Designing a minibinder against the copper chaperone PCu(A)C

On the copper chaperone PCu(A)C from Avibacterium, the binder covers a patch of strands and loops. The target's strands offer hydrophobic Phe61, Phe123 and Val129 alongside charged Glu63 and Arg131, while its loops add polar Asn84, Thr85, Asp125 and Asn126.

Target sequence: MKANKKQCLISTALFATLAIAAQAEILVSQASIAATQQAGEPSAIFMQLENNGNENVQLAFVESEIPARFALHGMQQGRMTDLNTIEIPAHQRLSLKHGGQHIMVFDLPNSLKQGETFPISLFFDNGEVVRTKAVVR

Starting binder, a helical protein of 74 residues: SEERRRRNAERMSPQRRSVLTKLVGRAREELGGHGGSSAEAKEELIEEIEEQLREAGPSEEQRDAAVEIARELL

Folding the sequences together gives this model.
Amino acid sequence: MKANKKQCLISTALFATLAIAAQAEILVSQASIAATQQAGEPSAIFMQLENNGNENVQLAFVESEIPARFALHGMQQGRMTDLNTIEIPAHQRLSLKHGGQHIMVFDLPNSLKQGETFPISLFFDNGEVVRTKAVVR
Amino acid sequence: SEERRRRNAERMSPQRRSVLTKLVGRAREELGGHGGSSAEAKEELIEEIEEQLREAGPSEEQRDAAVEIARELL
Repeated sequence: MKANKKQCLISTALFATLAIAAQAEILVSQASIAATQQAGEPSAIFMQLENNGNENVQLAFVESEIPARFALHGMQQGRMTDLNTIEIPAHQRLSLKHGGQHIMVFDLPNSLKQGETFPISLFFDNGEVVRTKAVVR
Repeated sequence: SEERRRRNAERMSPQRRSVLTKLVGRAREELGGHGGSSAEAKEELIEEIEEQLREAGPSEEQRDAAVEIARELL
């Protein structure tokens, strides 16, 4: 009688591995990072963010397995400003683009060469994590 | 520089801690809830959370914070 619940627990372990990635109500596409010519040169990451969920979410921070420092920036009245988060309203798309909101990258250990990929993880205020690769352009 | 130093301190900011708390909560829900589970099942959840964070890039300090949060939620 109780054996059927044990089968569900086995499936639970597999779901746990997929669940952090599979609950991505936020879709990321067209991620790119600007090429650099030398270590330490600042760069910027651009992307399309789509919130398919029913709640507004906030991009809270960015990390990478490549050691670097990431900062969220926006443009206000023609000036670059530091942002604590970037909000993506429910059922909306947001472009992180040159001249708009974007992610600055500092303290890169090596230059970024066109055509390479740069791994990033986006952490949202609802606990969702989206892992993607930015193409160096 | 002072901006770089301020950014390093923000790795343990209340905002980052809040995000890690929600990440742990989502992982617990997706594993079917470990509230009725043994101490061994809770340790397996904690190890899985730490491993997934290691793959996502957070520092050892951020991963240790997530582990501590997970132990507090037990």

All structures and binding changes here come from a computer model, and none is measured. Each mutant is built on the running best and compared with it. Residues belong to the binder unless marked as the target's.

With R16M and V19E, does the binder become less sticky toward the target?

Prediction: Yes, far less sticky. In helix 2, Arg16 forms a salt bridge with target Glu63, and Val19 rests on target Phe61 and Phe124. The mutant cannot be placed reliably, but losing the bridge and putting a charge against aromatic rings are both plausible costs.

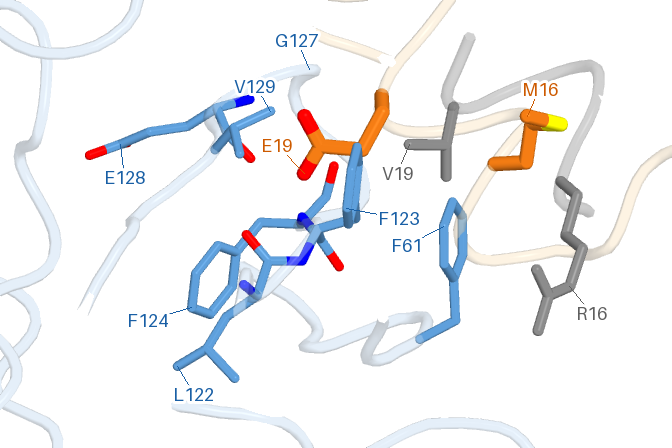
R16M and V19E laid onto the earlier pose near target Phe61 and Phe124, with old side chains gray, new ones orange and target residues blue. Here and below, any dashes link polar atoms that lie close in one sampled model; the text goes by what most predictions agree on, which may be fewer bonds.

Before E44Q and Q62S go on the order sheet, do they hurt binding?

Prediction: No, they help. Position 44 has no lasting contact either way. In helix 4, the shorter Ser62 keeps the hydrogen bond to target Glu63. The binder shifts, adding backbone hydrogen bonds from Gly57 to target Ser121 and from Ser59 to target Glu63, perhaps because serine lets the loop approach. Both mutations are carried forward.

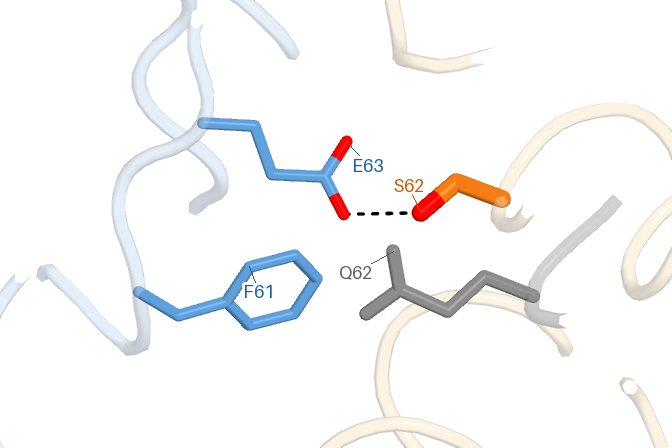
Q62S beside target Phe61 and Glu63.

Should L20Y, L23P and R26K be avoided?

Prediction: Yes, binding drops steeply, and no dependable pose emerges. Leu20 and Leu23 normally cover target Phe123, while Arg26 lies along target Gly127 and Glu128. Proline may distort the helix that carries all three.

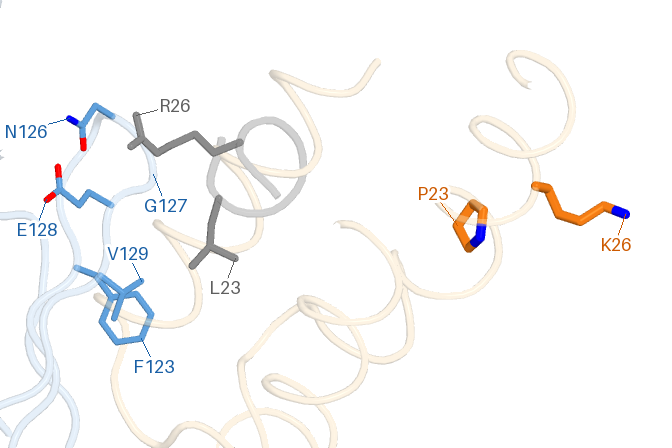
L23P and R26K laid onto the earlier pose near target Phe123 and Gly127.

Compared with the running best, do A27L and S59G improve binding?

Prediction: No, binding declines sharply. Position 27 makes no steady contact before or after, but Gly59 loses both of serine's hydrogen bonds to target Glu63. The binder shifts, and Leu23 and Pro58 leave target Phe123. A looser loop may contribute.

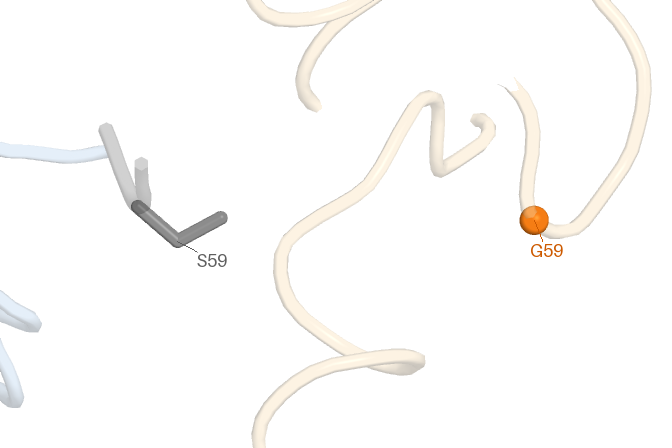
S59G, with the old binder laid onto the new pose.

Do P58F and S62F make the binder less sticky?

Prediction: Yes, much less sticky. Both rings reach target Phe123, and Phe62 also meets target Phe61, but the pose moves and positions 59 and 62 give up hydrogen bonds to target Glu63. Extra packing apparently cannot replace them.

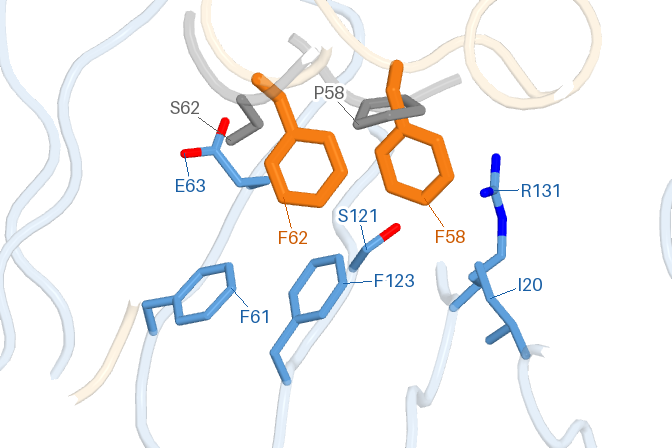
P58F and S62F near target Phe61, Glu63 and Phe123, with the old binder superimposed.

Would ordering L23H with R26Y cost any binding?

Prediction: Yes, binding suffers badly. His23 gains a hydrogen bond to the backbone of target Gly127 but loses target Phe123, whose ring probably prefers nonpolar leucine. Tyr26 also drops arginine's contact with target Glu128.

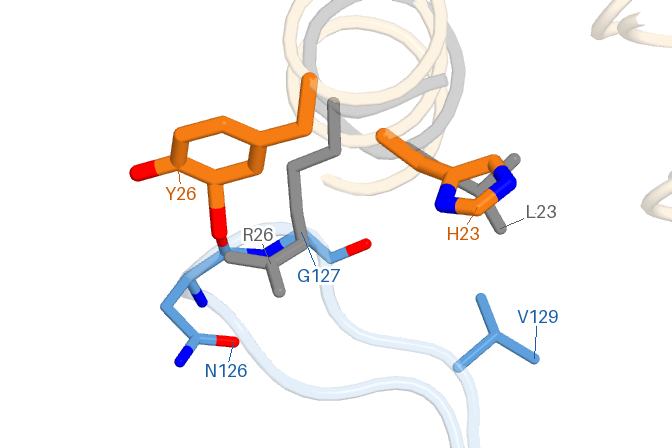
L23H and R26Y near target Gly127 and Val129, with the old binder superimposed.

Is the combination of L20P, L23R and R26Y one to avoid?

Prediction: Yes, binding falls a long way. With no reliable pose, the cause can only be inferred: proline may disrupt helix 2, and arginine brings charge to where leucine covers target Phe123 and Val129.

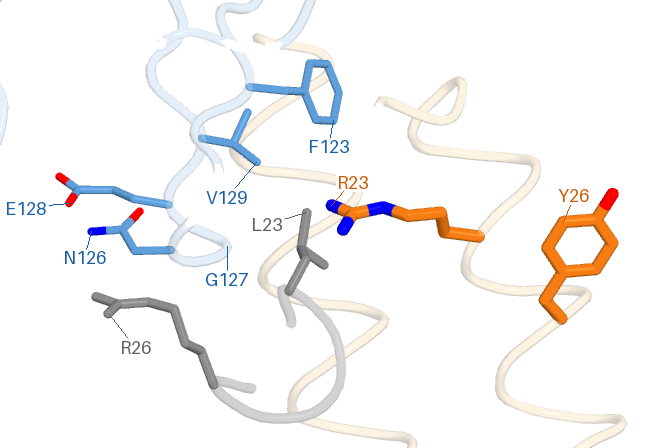
L23R and R26Y laid onto the earlier pose near target Phe123 and Val129.

Do E10A, R16K and P58L improve on the running best?

Prediction: Yes, binding improves. Leu58 spans target Phe61 and Phe123, where proline reaches only the latter. Lys16 preserves the salt bridge to target Glu63, and position 10 stays out of contact. Wider hydrophobic cover is a plausible reason, though no mutation is tested alone. All three are carried forward.

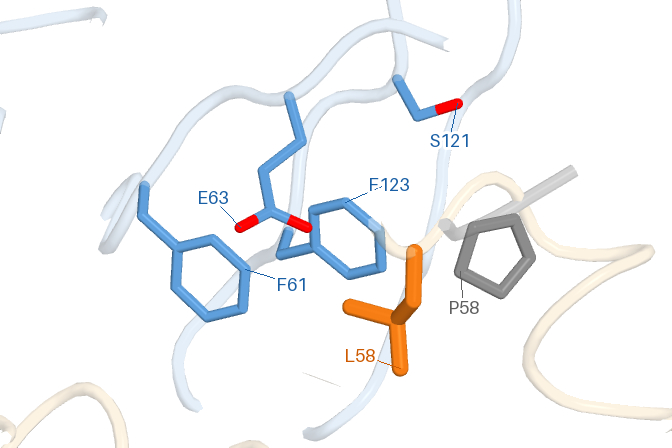
P58L beside target Phe61 and Phe123.

With K22I, E55V and S62Y, is the binder less sticky?

Prediction: Yes, by a wide margin. Ile22 cannot make lysine's hydrogen bond to the backbone of target Asp125, and Val55 only grazes target Arg131. Tyr62 presses against target Glu63, which loses both its hydrogen bond from position 62 and its salt bridge with Lys16.

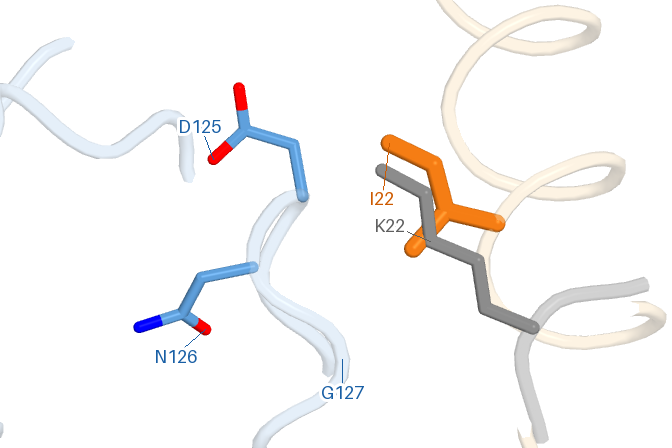
K22I beside target Asp125 and Asn126.

Before Q15L and K16F are ordered, do they harm binding?

Prediction: Yes, binding suffers. In a shifted pose, Leu15 finds target Ala60 and Phe16 stays on target Phe61. An uncharged ring cannot form the salt bridge to target Glu63, a likely cost.

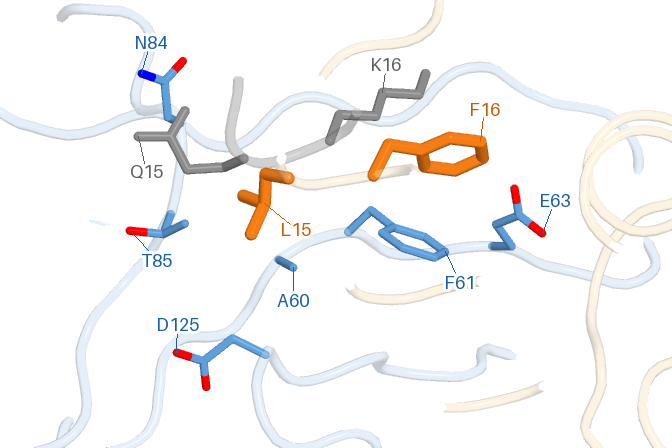
Q15L and K16F near target Ala60, Phe61 and Glu63.

Should K22E and A56Q be avoided?

Prediction: Not necessarily; the pair is about neutral. Glu22 loses the hydrogen bond to target Asp125. In helix 3, Gln56 keeps its backbone bond to target Ser121 and adds contact with target Val129. These effects may be small or may cancel.

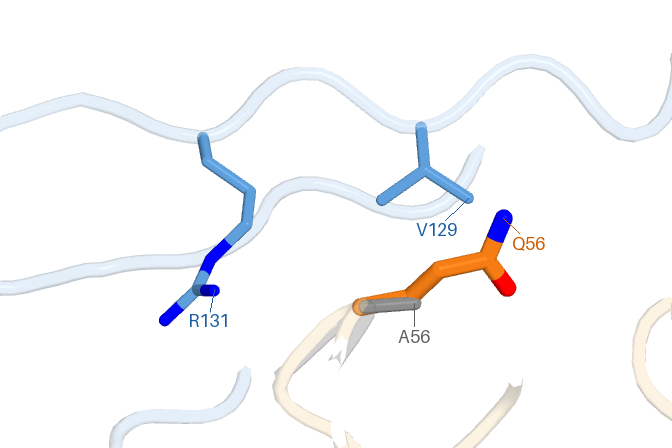
A56Q beside target Val129 and Arg131.

Against the running best, do K22T and L58F strengthen binding?

Prediction: No, binding declines greatly. Thr22 lets go of target Asp125, Phe58 misses target Phe61, and the pose shifts, taking Leu23 off target Phe123. The rigid ring may fit this loop position poorly.

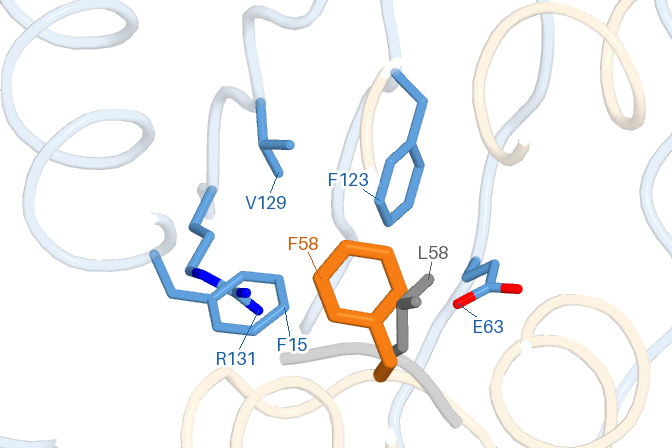
L58F near target Glu63 and Phe123, with the old binder superimposed.

Do K22T, A56F and L58M leave the binder less sticky?

Prediction: No, about equally sticky. Phe56 adds packing against target Phe123 and Val129, while flexible Met58 retains target Phe123 but not Phe61. Thr22 again loses its hydrogen bond, so Phe58 looks the likelier problem in the previous mutant.

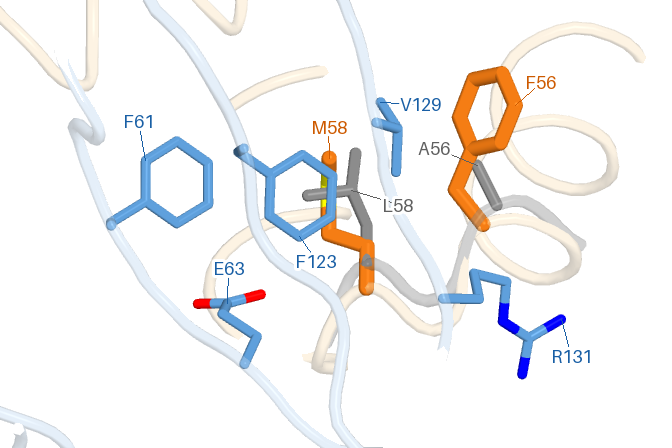
A56F and L58M near target Phe61, Phe123 and Val129.

If K22R, L23I and G57I go on the order sheet, does binding pay a price?

Prediction: Yes, binding weakens. Ile23 keeps leucine's partners, but Arg22 merely brushes target Asp125. Ile57 settles on target Phe123 while Leu58 leaves target Phe61 and Phe123, suggesting that bulk in place of glycine rearranges the loop.

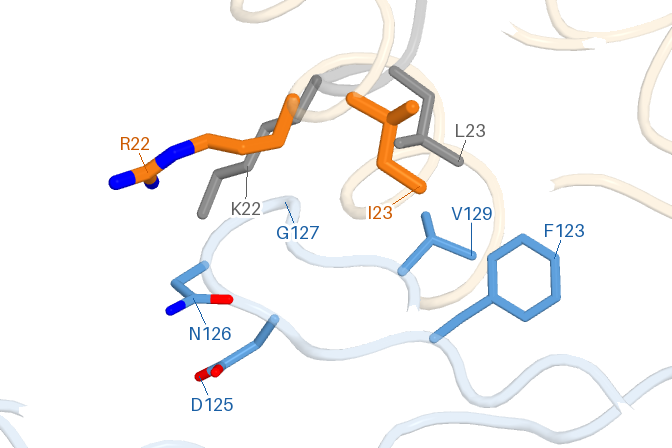
L23I and K22R near target Phe123, Asp125 and Val129.

Are K16L, K22E and R26W best avoided together?

Prediction: Yes, binding drops heavily, and the pose is uncertain. Leu16 cannot pair with the charge of target Glu63, and bulky Trp26 replaces an arginine bonded to the backbone of target Asn126 and Gly127. K22E, tolerated earlier, is less suspect.

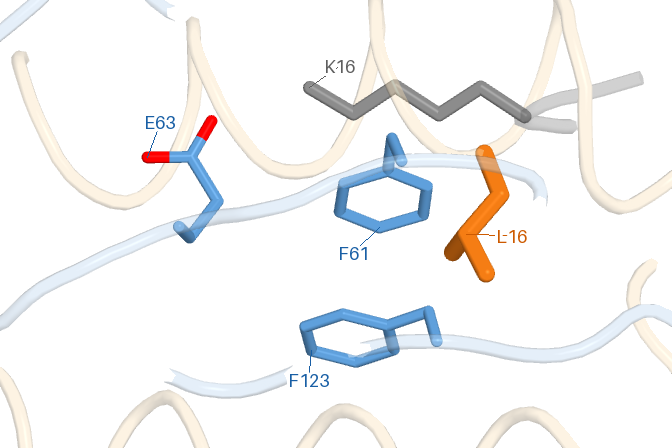
K16L near target Phe61, Glu63 and Phe123.

Does the mutant with V19K and L58W bind better than the running best?

Prediction: No, it binds far worse, with no trustworthy pose. Both original side chains touch target Phe61. Lysine's charge probably suits that ring poorly, and tryptophan may be too large for the loop.

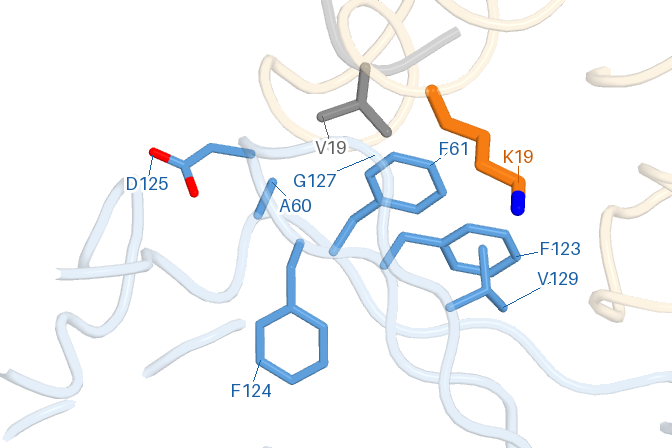
V19K laid onto the earlier pose near target Phe61 and Phe124.

With L23E and G57N, does the binder lose stickiness?

Prediction: Yes, a great deal. Asn57 gains a hydrogen bond to target Ser121, but Glu23 loses target Phe123 and Val129. A carboxylate seems a poor match for those greasy side chains.

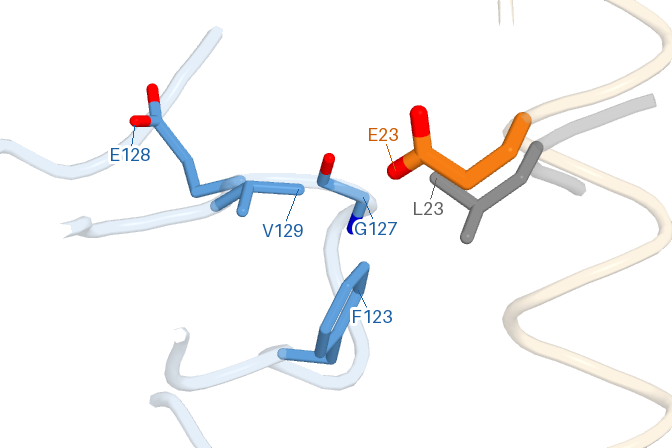
L23E near target Phe123, Gly127 and Val129.

Before K16Y and S62N join an order, do they hurt binding?

Prediction: Yes, binding suffers severely. Asn62 still hydrogen bonds to target Glu63, and Tyr16 still touches target Phe61, but the salt bridge is gone. Hydrogen bonds from Arg26 to target Gly127 and from Ala56 to target Ser121 also disappear.

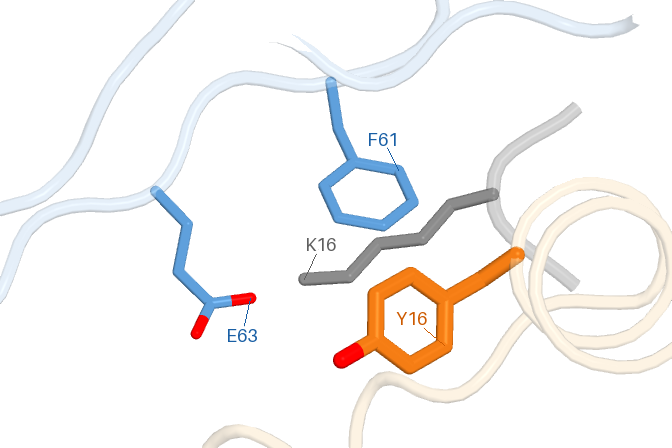
K16Y beside target Phe61 and Glu63.

Should Q15I and R26Q be avoided?

Prediction: No, they boost binding. Ile15 rests against target Thr85, which glutamine only skims, and may suit threonine's methyl group. Gln26 gives up arginine's hydrogen bonds to target Asn126 and Gly127, so the contacts do not fully explain the gain. Both mutations are kept.

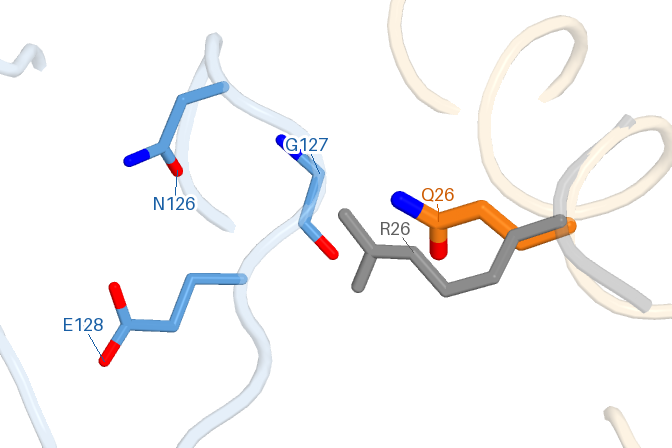
R26Q beside target Asn126, Gly127 and Glu128.

This last mutant is the overall best. It carries E10A, Q15I, R16K, R26Q, E44Q, P58L and Q62S, and is predicted to bind far better than the start, with a confidently modelled interface.

Final sequence: SEERRRRNAARMSPIKRSVLTKLVGQAREELGGHGGSSAEAKEQLIEEIEEQLREAGLSEESRDAAVEIARELL

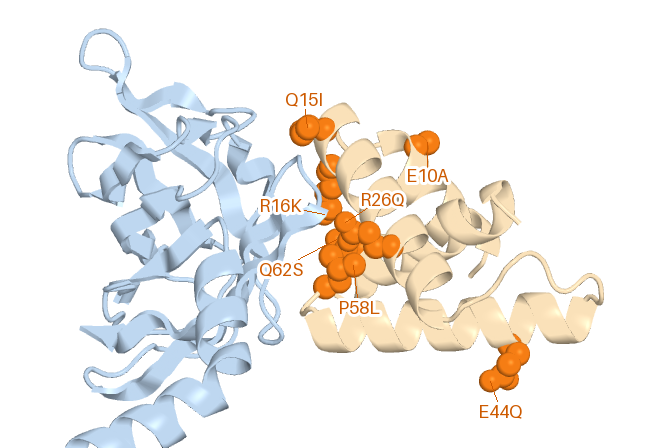
The whole final complex, with the target pale blue, the binder pale orange and side chains that differ from the start as orange spheres.

For this target, the predictions favor medium-sized aliphatic side chains over its aromatic pair: Val19 on target Phe61, Leu23 on target Phe123, and Leu58 across both. They also favor surrounding target Glu63 with polar partners, namely lysine or arginine at binder position 16 and small serines at 59 and 62. Backbone hydrogen bonds tie Glu55 to target Arg131 and Ala56 to target Ser121. Positions 22 and 56 appear more tolerant, and Ile15 is favored together with Gln26.

Because every mutant combines mutations, the lessons for single positions are inferences. The predictions argue against proline in helix 2, charged or polar residues at 19 and 23, removing the positive charge at 16, replacing Gly57 or Ser59, and aromatic rings at 58 or 62.